Scientist: The target is a Streptomyces protein annotated as a WXG100 family type VII secretion target, and the binder is a 73-residue minibinder.

Target: MSELSDCERDLKNLRRYADEVERTLVNVKAQATEKTWRGPGGDKLRKDFEQRSKEIRASLRRAKEEMERIRKKLETEEAQKKDGD

Starting design: MKRRRRIDEAAEVVLEALEELFKDAEEAFGDSDDEDDKKAYEFLRRSYRSLGELILKFLPDSERAREFLRRVA

Structure prediction before any mutation:
């Protein structure tokens, strides 16, 4: 309906999907501390997983922050329209 | 459009990471006869597939995401 409503829906979905991503990363990390990721290949995978997890979390955090910034801007614009009417 | 672009950028970061992490899992466990390695590989394959499916919700037209899912299947 409105740009604000669309943005709020997108932000809610982004937060839900980011939570699903985080849960998956946590579950994979739990397996990484068991016996199954030993040897040079396992060491590389563990190192790369940690680095990529940090990049994923940072990117999703930035996206959520930007969407929240946009949502607040849209709230202000709608409030100004109502006050001007 | 601009806010959608920011979401798309984050999804691309996730997808690029998934491609490299799945490659790492294939190199570590993909040809192993060890039962624990087979379980680890299957778990990682399913976990990364689940994330790839989430990416298609952000990037429904992404050929790269569809190719990733075909490879992980």
């Amino acid at each position: 309906m409105s740009e604000l409503s669309d943005c709020e829906r997108d932000l809610k979905n982004l937060r839900r999907y980011a939570d699903e991503v985080e849960r998956t990363l946590v579950n994979v990390k739990a397996q990484a501390t068991e016996k199954t990721w030993r040897g040079p290949g396992g060491d590389k995978l563990r190192k790369d997983f940690e680095q990529r997890s940090k990049e994923i979390r940072a990117s999703l955090r930035r996206a959520k922050e930007e969407m929240e910034r946009i949502r607040k801007k849209l709230e202000t614009e709608e409030a100004q329209k109502k006050d001007g009417d | 459009m601009k806010r959608r672009r920011r979401i798309d950028e984050a999804a691309e970061v996730v997808l690029e990471a998934l491609e490299e992490l799945f490659k790492d899992a294939e190199e570590a466990f993909g040809d192993s006869d060890d039962e624990d390695d087979k379980k680890a590989y299957e778990f990682l394959r399913r976990s990364y597939r689940s994330l790839g499916e989430l990416i298609l919700k952000f990037l429904p037209d992404s050929e790269r995401a569809r190719e990733f899912l075909r490879r992980v299947a």

How does it sit?

Colleague: Two binder helices lie against a mostly helical surface. The first runs from target D10 and M67, past I56 and R52, to G41. The second covers target W37, V28, T24, V21 and Y17. All structures and outcomes here are computed, not measured.

Scientist: Is F29→V + D36→T + L54→Y in the binder harmful or helpful?

Colleague: Neither, by prediction, so the start remains our baseline. Y54 covers target Y17 and E20 as leucine does. V29 only grazes target W37, but binder A40 gains contact there, perhaps compensating.

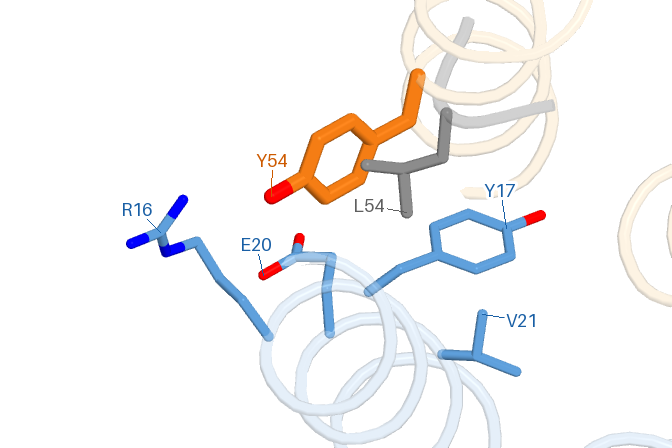
L54→Y near target Y17 and E20, with the old side chain gray, the new orange and target residues blue. Only one of the repeated predictions is pictured each time, with dashes for its possible hydrogen bonds; the description keeps to bonds found in a majority of the models.

Scientist: Explain what A17→Y + L44→V does to binding.

Colleague: It impairs predicted binding. Binder Y17 adds a hydrogen bond to target E55, and V44 still meets target W37. However, binder L21 and D24 lose contacts, suggesting that the first helix seats less well.

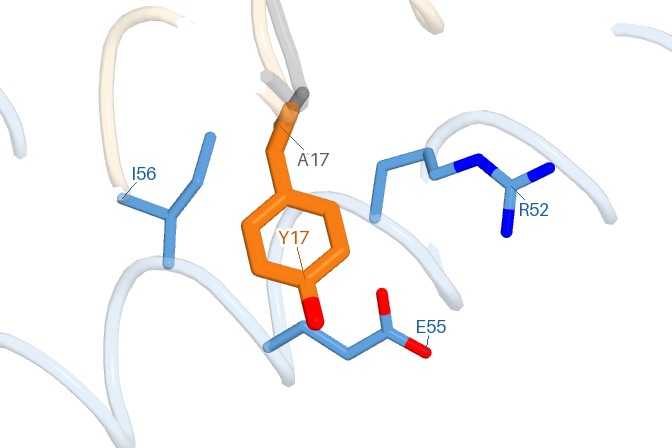
A17→Y near target R52, E55 and I56.

Scientist: If the baseline acquires R3→S + A17→N, which way would binding move?

Colleague: Upward, the model predicts, making this the new baseline. N17 keeps alanine's packing and adds hydrogen bonds to target R52 and E55, as suits an amide that both accepts and donates. S3 gives up arginine's salt bridge to target D10, but binder R4 takes it over. Either substitution could be responsible.

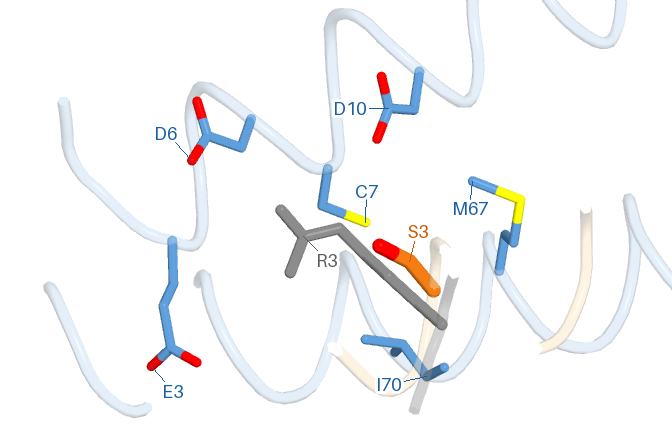
R3→S near target D10, M67 and I70.

Scientist: Does D24→E + D34→Q + K57→E help or harm?

Colleague: It is predicted to harm. E24 keeps the salt bridge to target K44 but leaves target L45. In the binder's loop, neutral Q34 loses the bridge to target R38. Both losses may matter.

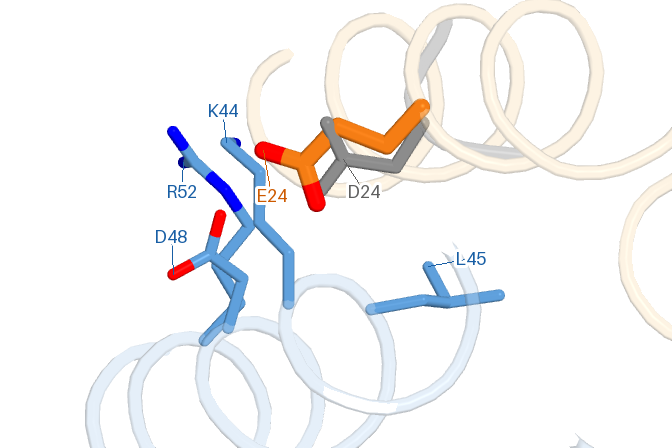
D24→E near target K44, L45 and D48.

Scientist: What does S3→T + R4→Y + D24→N do?

Colleague: It weakens modelled binding. Y4 packs against target D10 and M67, and N24 hydrogen-bonds to target D48, but both positions lose their salt bridges. T3 also lets go of target M67.

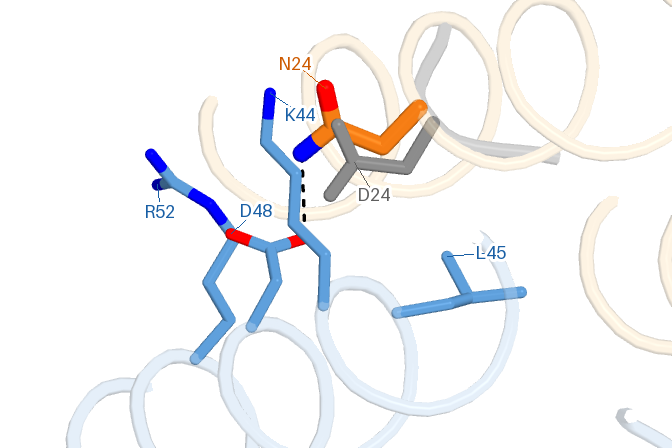
D24→N near target K44 and D48.

Scientist: Where would E20→G + S50→K take binding?

Colleague: Probably nowhere; the prediction stays flat. Glycine gives up most contact with target R52, while K50, like serine, only brushes target T24. Both positions seem peripheral.

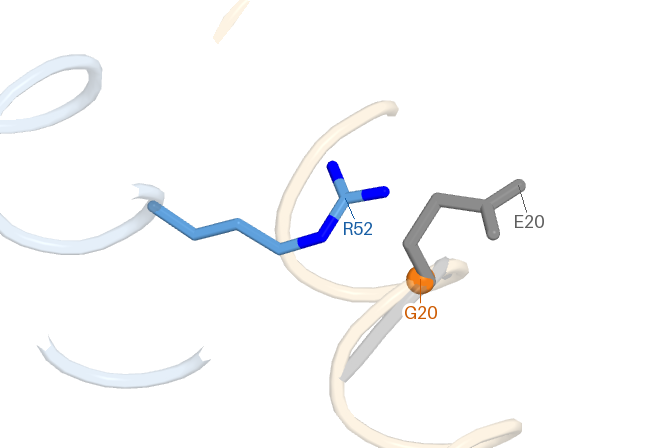
E20→G beside target R52.

Scientist: Is L51→Y + F58→V harmful or helpful?

Colleague: Very harmful, in the prediction. On the second helix, Y51 keeps target V21 and T24 and adds a hydrogen bond to target L25's backbone, while V58 loses target L14. The rigid ring may fit poorly, though its effect isn't isolated.

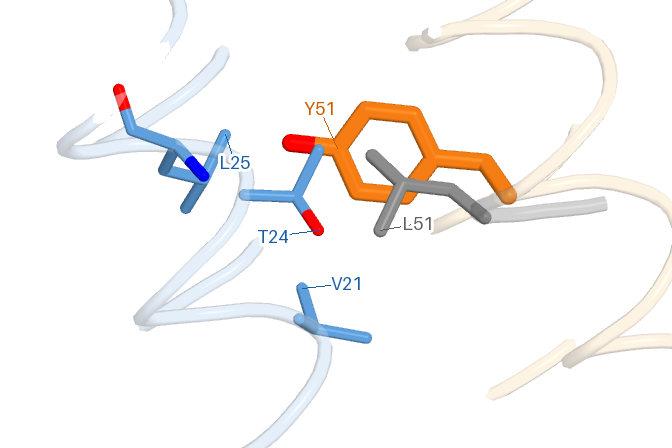
L51→Y near target V21, T24 and L25.

Scientist: Explain the effect of V14→A + E20→D + F29→Y.

Colleague: Computed binding falls. Binder D20 gains a salt bridge to target R52, but A14 loses target L60, and Y29 exchanges target W37 for L45 and backbone hydrogen bonds. Reduced hydrophobic burial may outweigh the polar gains.

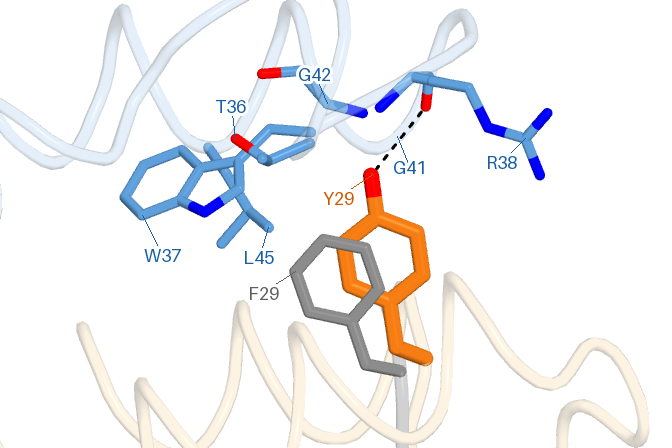
F29→Y near target W37, R38, G42 and L45.

Scientist: Suppose the baseline gains V14→I + L51→M. Which way does binding go?

Colleague: It is expected to stay level. I14 meets target I56 and L60 like valine, and M51 keeps leucine's partners while adding target L25. Both sites seem to accept similar aliphatic side chains.

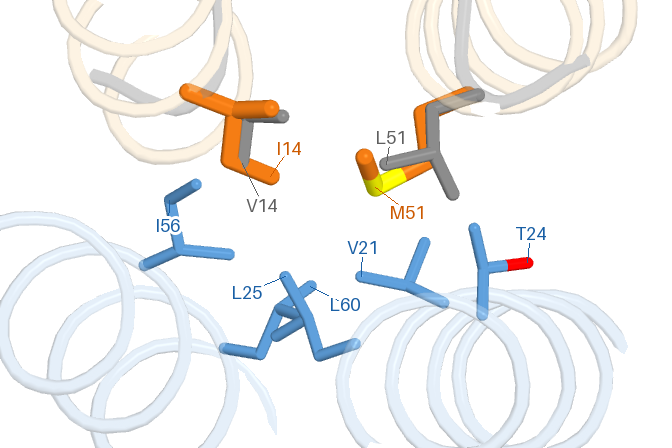
L51→M and V14→I with target V21, T24, I56 and L60.

Scientist: Does L54→S + K57→N hurt or help?

Colleague: Neither, the model suggests. S54 stays against target Y17 and hydrogen-bonds to target E20, perhaps offsetting lost packing. Binder K57 has little contact to lose.

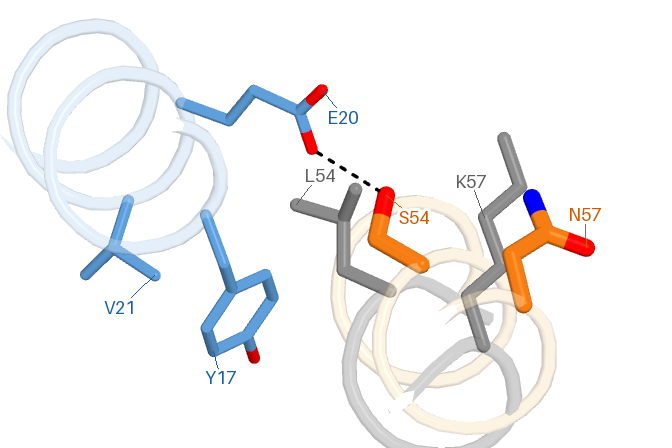
L54→S and K57→N near target Y17, E20 and V21.

Scientist: What does V14→L + A40→D do to binding?

Colleague: It leaves predicted binding about unchanged. Binder L14 keeps target I56 but loses L60, while D40 hydrogen-bonds to target Q31 and rests against W37. These may cancel.

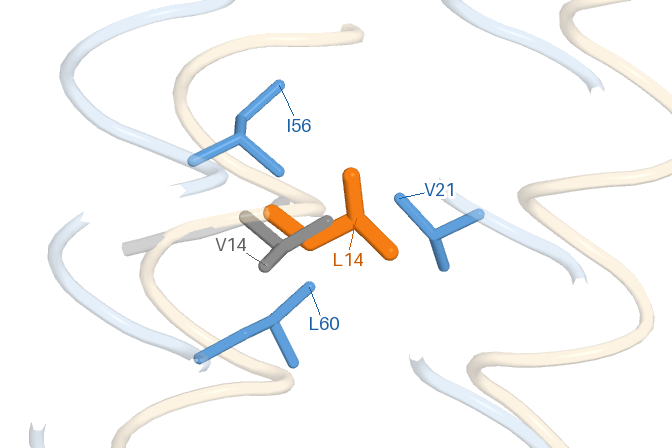
V14→L near target I56 and L60.

Scientist: With A10→Y + L21→Y, where would binding move?

Colleague: Hardly anywhere, by prediction. Y10 lies against target S59, R62 and A63, and Y21 adds a hydrogen bond to target L45's backbone. In possible trade, binder S3 and R6 leave target M67, and binder D24 loses its salt bridge.

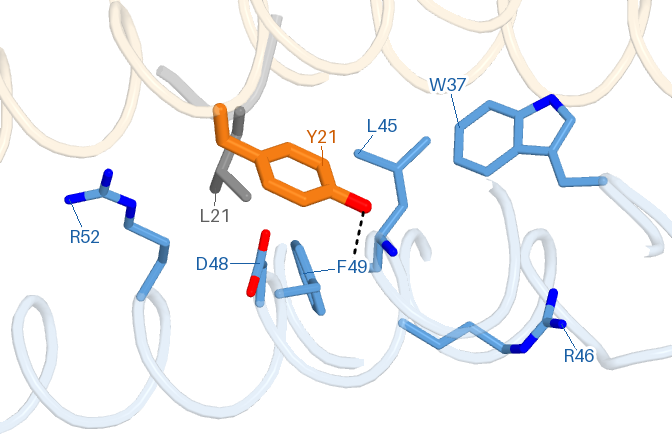
L21→Y near target L45, F49 and R52.

Scientist: Is the mutant E20→G + L21→F + A25→L better or worse?

Colleague: Worse, as modelled. F21 reaches further, to target L25 and I56, but binder N17 loses its hydrogen bond to target R52. Since glycine at 20 is tolerated in an earlier mutant, added bulk at 21 or 25 seems the likelier cause.

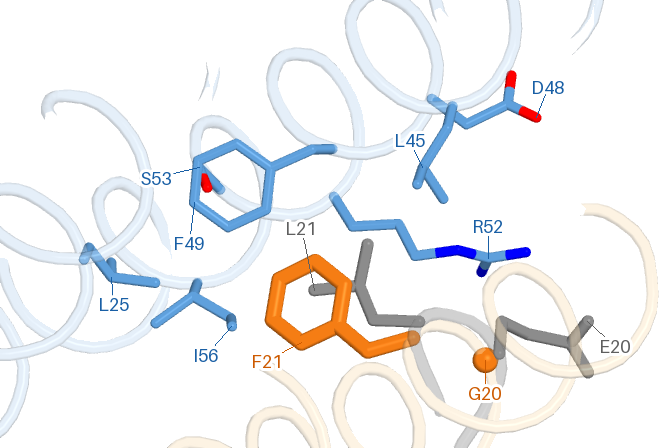
L21→F and E20→G near target F49, R52 and I56.

Scientist: Explain what D24→L + E27→S + F58→Y does.

Colleague: It greatly impairs predicted binding. Binder D24 and E27 both form salt bridges with target K44, and neither replacement can. Y58 also loses target L14. Depriving that lysine of both partners is plausibly costly.

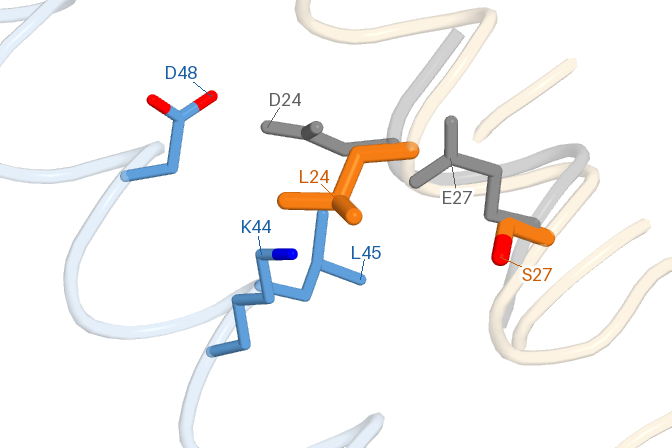
D24→L and E27→S near target K44, L45 and D48.

Scientist: If the baseline takes L21→Y + D34→K, which way would binding go?

Colleague: The prediction stays flat. Y21 again adds contacts with target L45 and D48, perhaps balancing lost salt bridges to target D10, R38 and K44. Binder D34's bridge to target R38 thus looks dispensable.

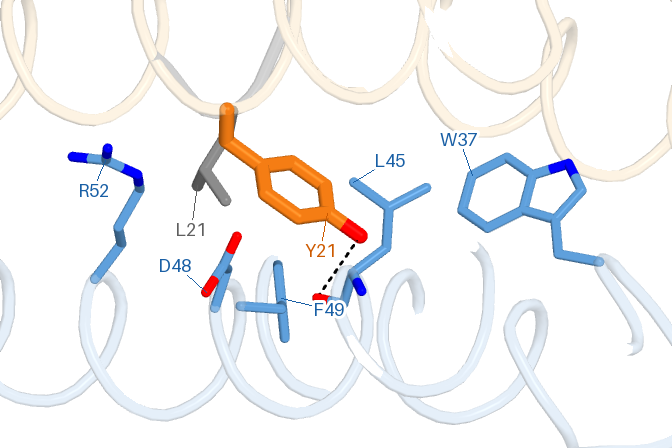
L21→Y with target W37, L45, D48 and F49.

Scientist: Is V13→G + S47→V harmful or helpful?

Colleague: Harmful, the model indicates. V47 gains packing against target T24 and V28, but G13 loses target S59. Glycine may also destabilize the first helix.

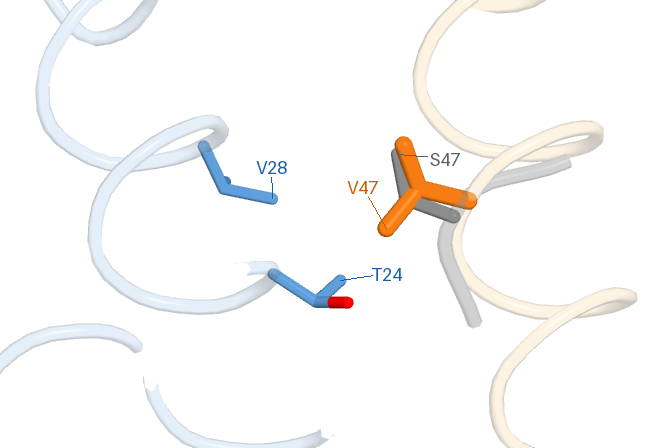
S47→V near target T24 and V28.

Scientist: What does I7→M + S47→E + F58→M do to binding?

Colleague: It enhances predicted binding and becomes the baseline. M7 keeps target M67 and trades target D10 for L14, a better match for a hydrophobic chain. E47 lies against target T24 and V28, presumably through its methylenes. M58 keeps target Y17 but loses L14, as V58 and Y58 do, so that loss alone can't explain those mutants' large drops. No single substitution can be credited.

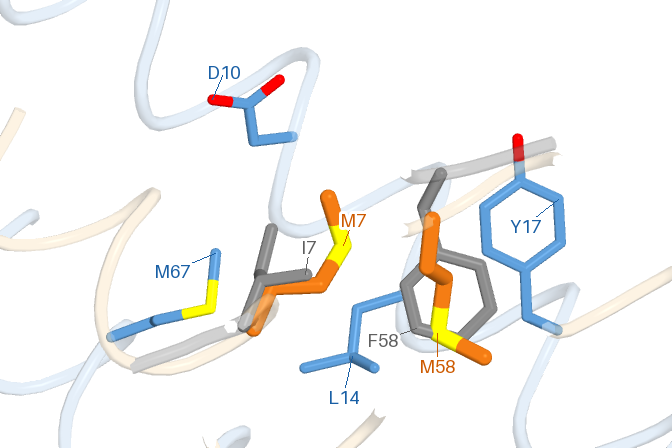
I7→M and F58→M near target D10, L14, Y17 and M67.

Scientist: Which design is best overall?

Colleague: The one carrying R3→S + I7→M + A17→N + S47→E + F58→M. It is predicted to bind far better than the start, with a confidently modelled interface.

Final design: MKSRRRMDEAAEVVLENLEELFKDAEEAFGDSDDEDDKKAYEFLRREYRSLGELILKMLPDSERAREFLRRVA

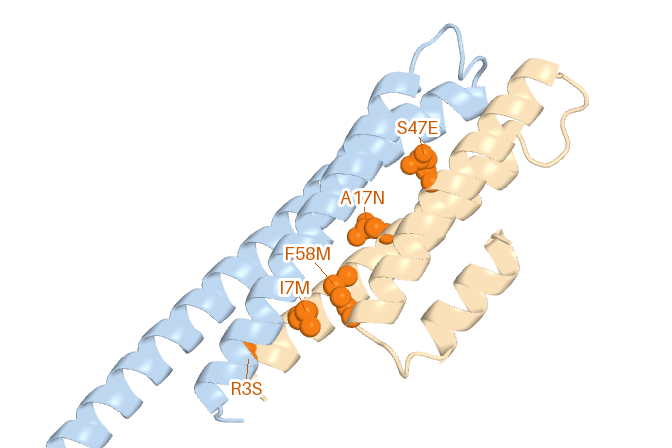
The final complex, with the target pale blue, the binder pale orange and side chains that differ from the start as orange spheres.

Scientist: So what does this target want from a binder?

Colleague: Every mutant combines substitutions, so these lessons are inferences. On the first helix, the predictions favor medium-sized hydrophobic side chains: M7 against target L14 and M67, V13 against target S59, V14 against target I56 and L60, and L21 against target F49. They also favor a small residue at 3, an amide at 17 facing target R52, arginine at 4 near target D10, and acids at 24 and 27 near target K44.

Binder F29 and L44 cover target W37. Along the second helix, the predictions favor E47 across target T24 and V28, leucine or methionine at 51 against target V21, and methionine at 58 against target Y17. Binder positions 20, 50 and 54 look tolerant.

They disfavor mutants with tyrosine at 17 or 51, glycine at 13, alanine at 14, or a replacement for D24, even when those mutants gain new contacts.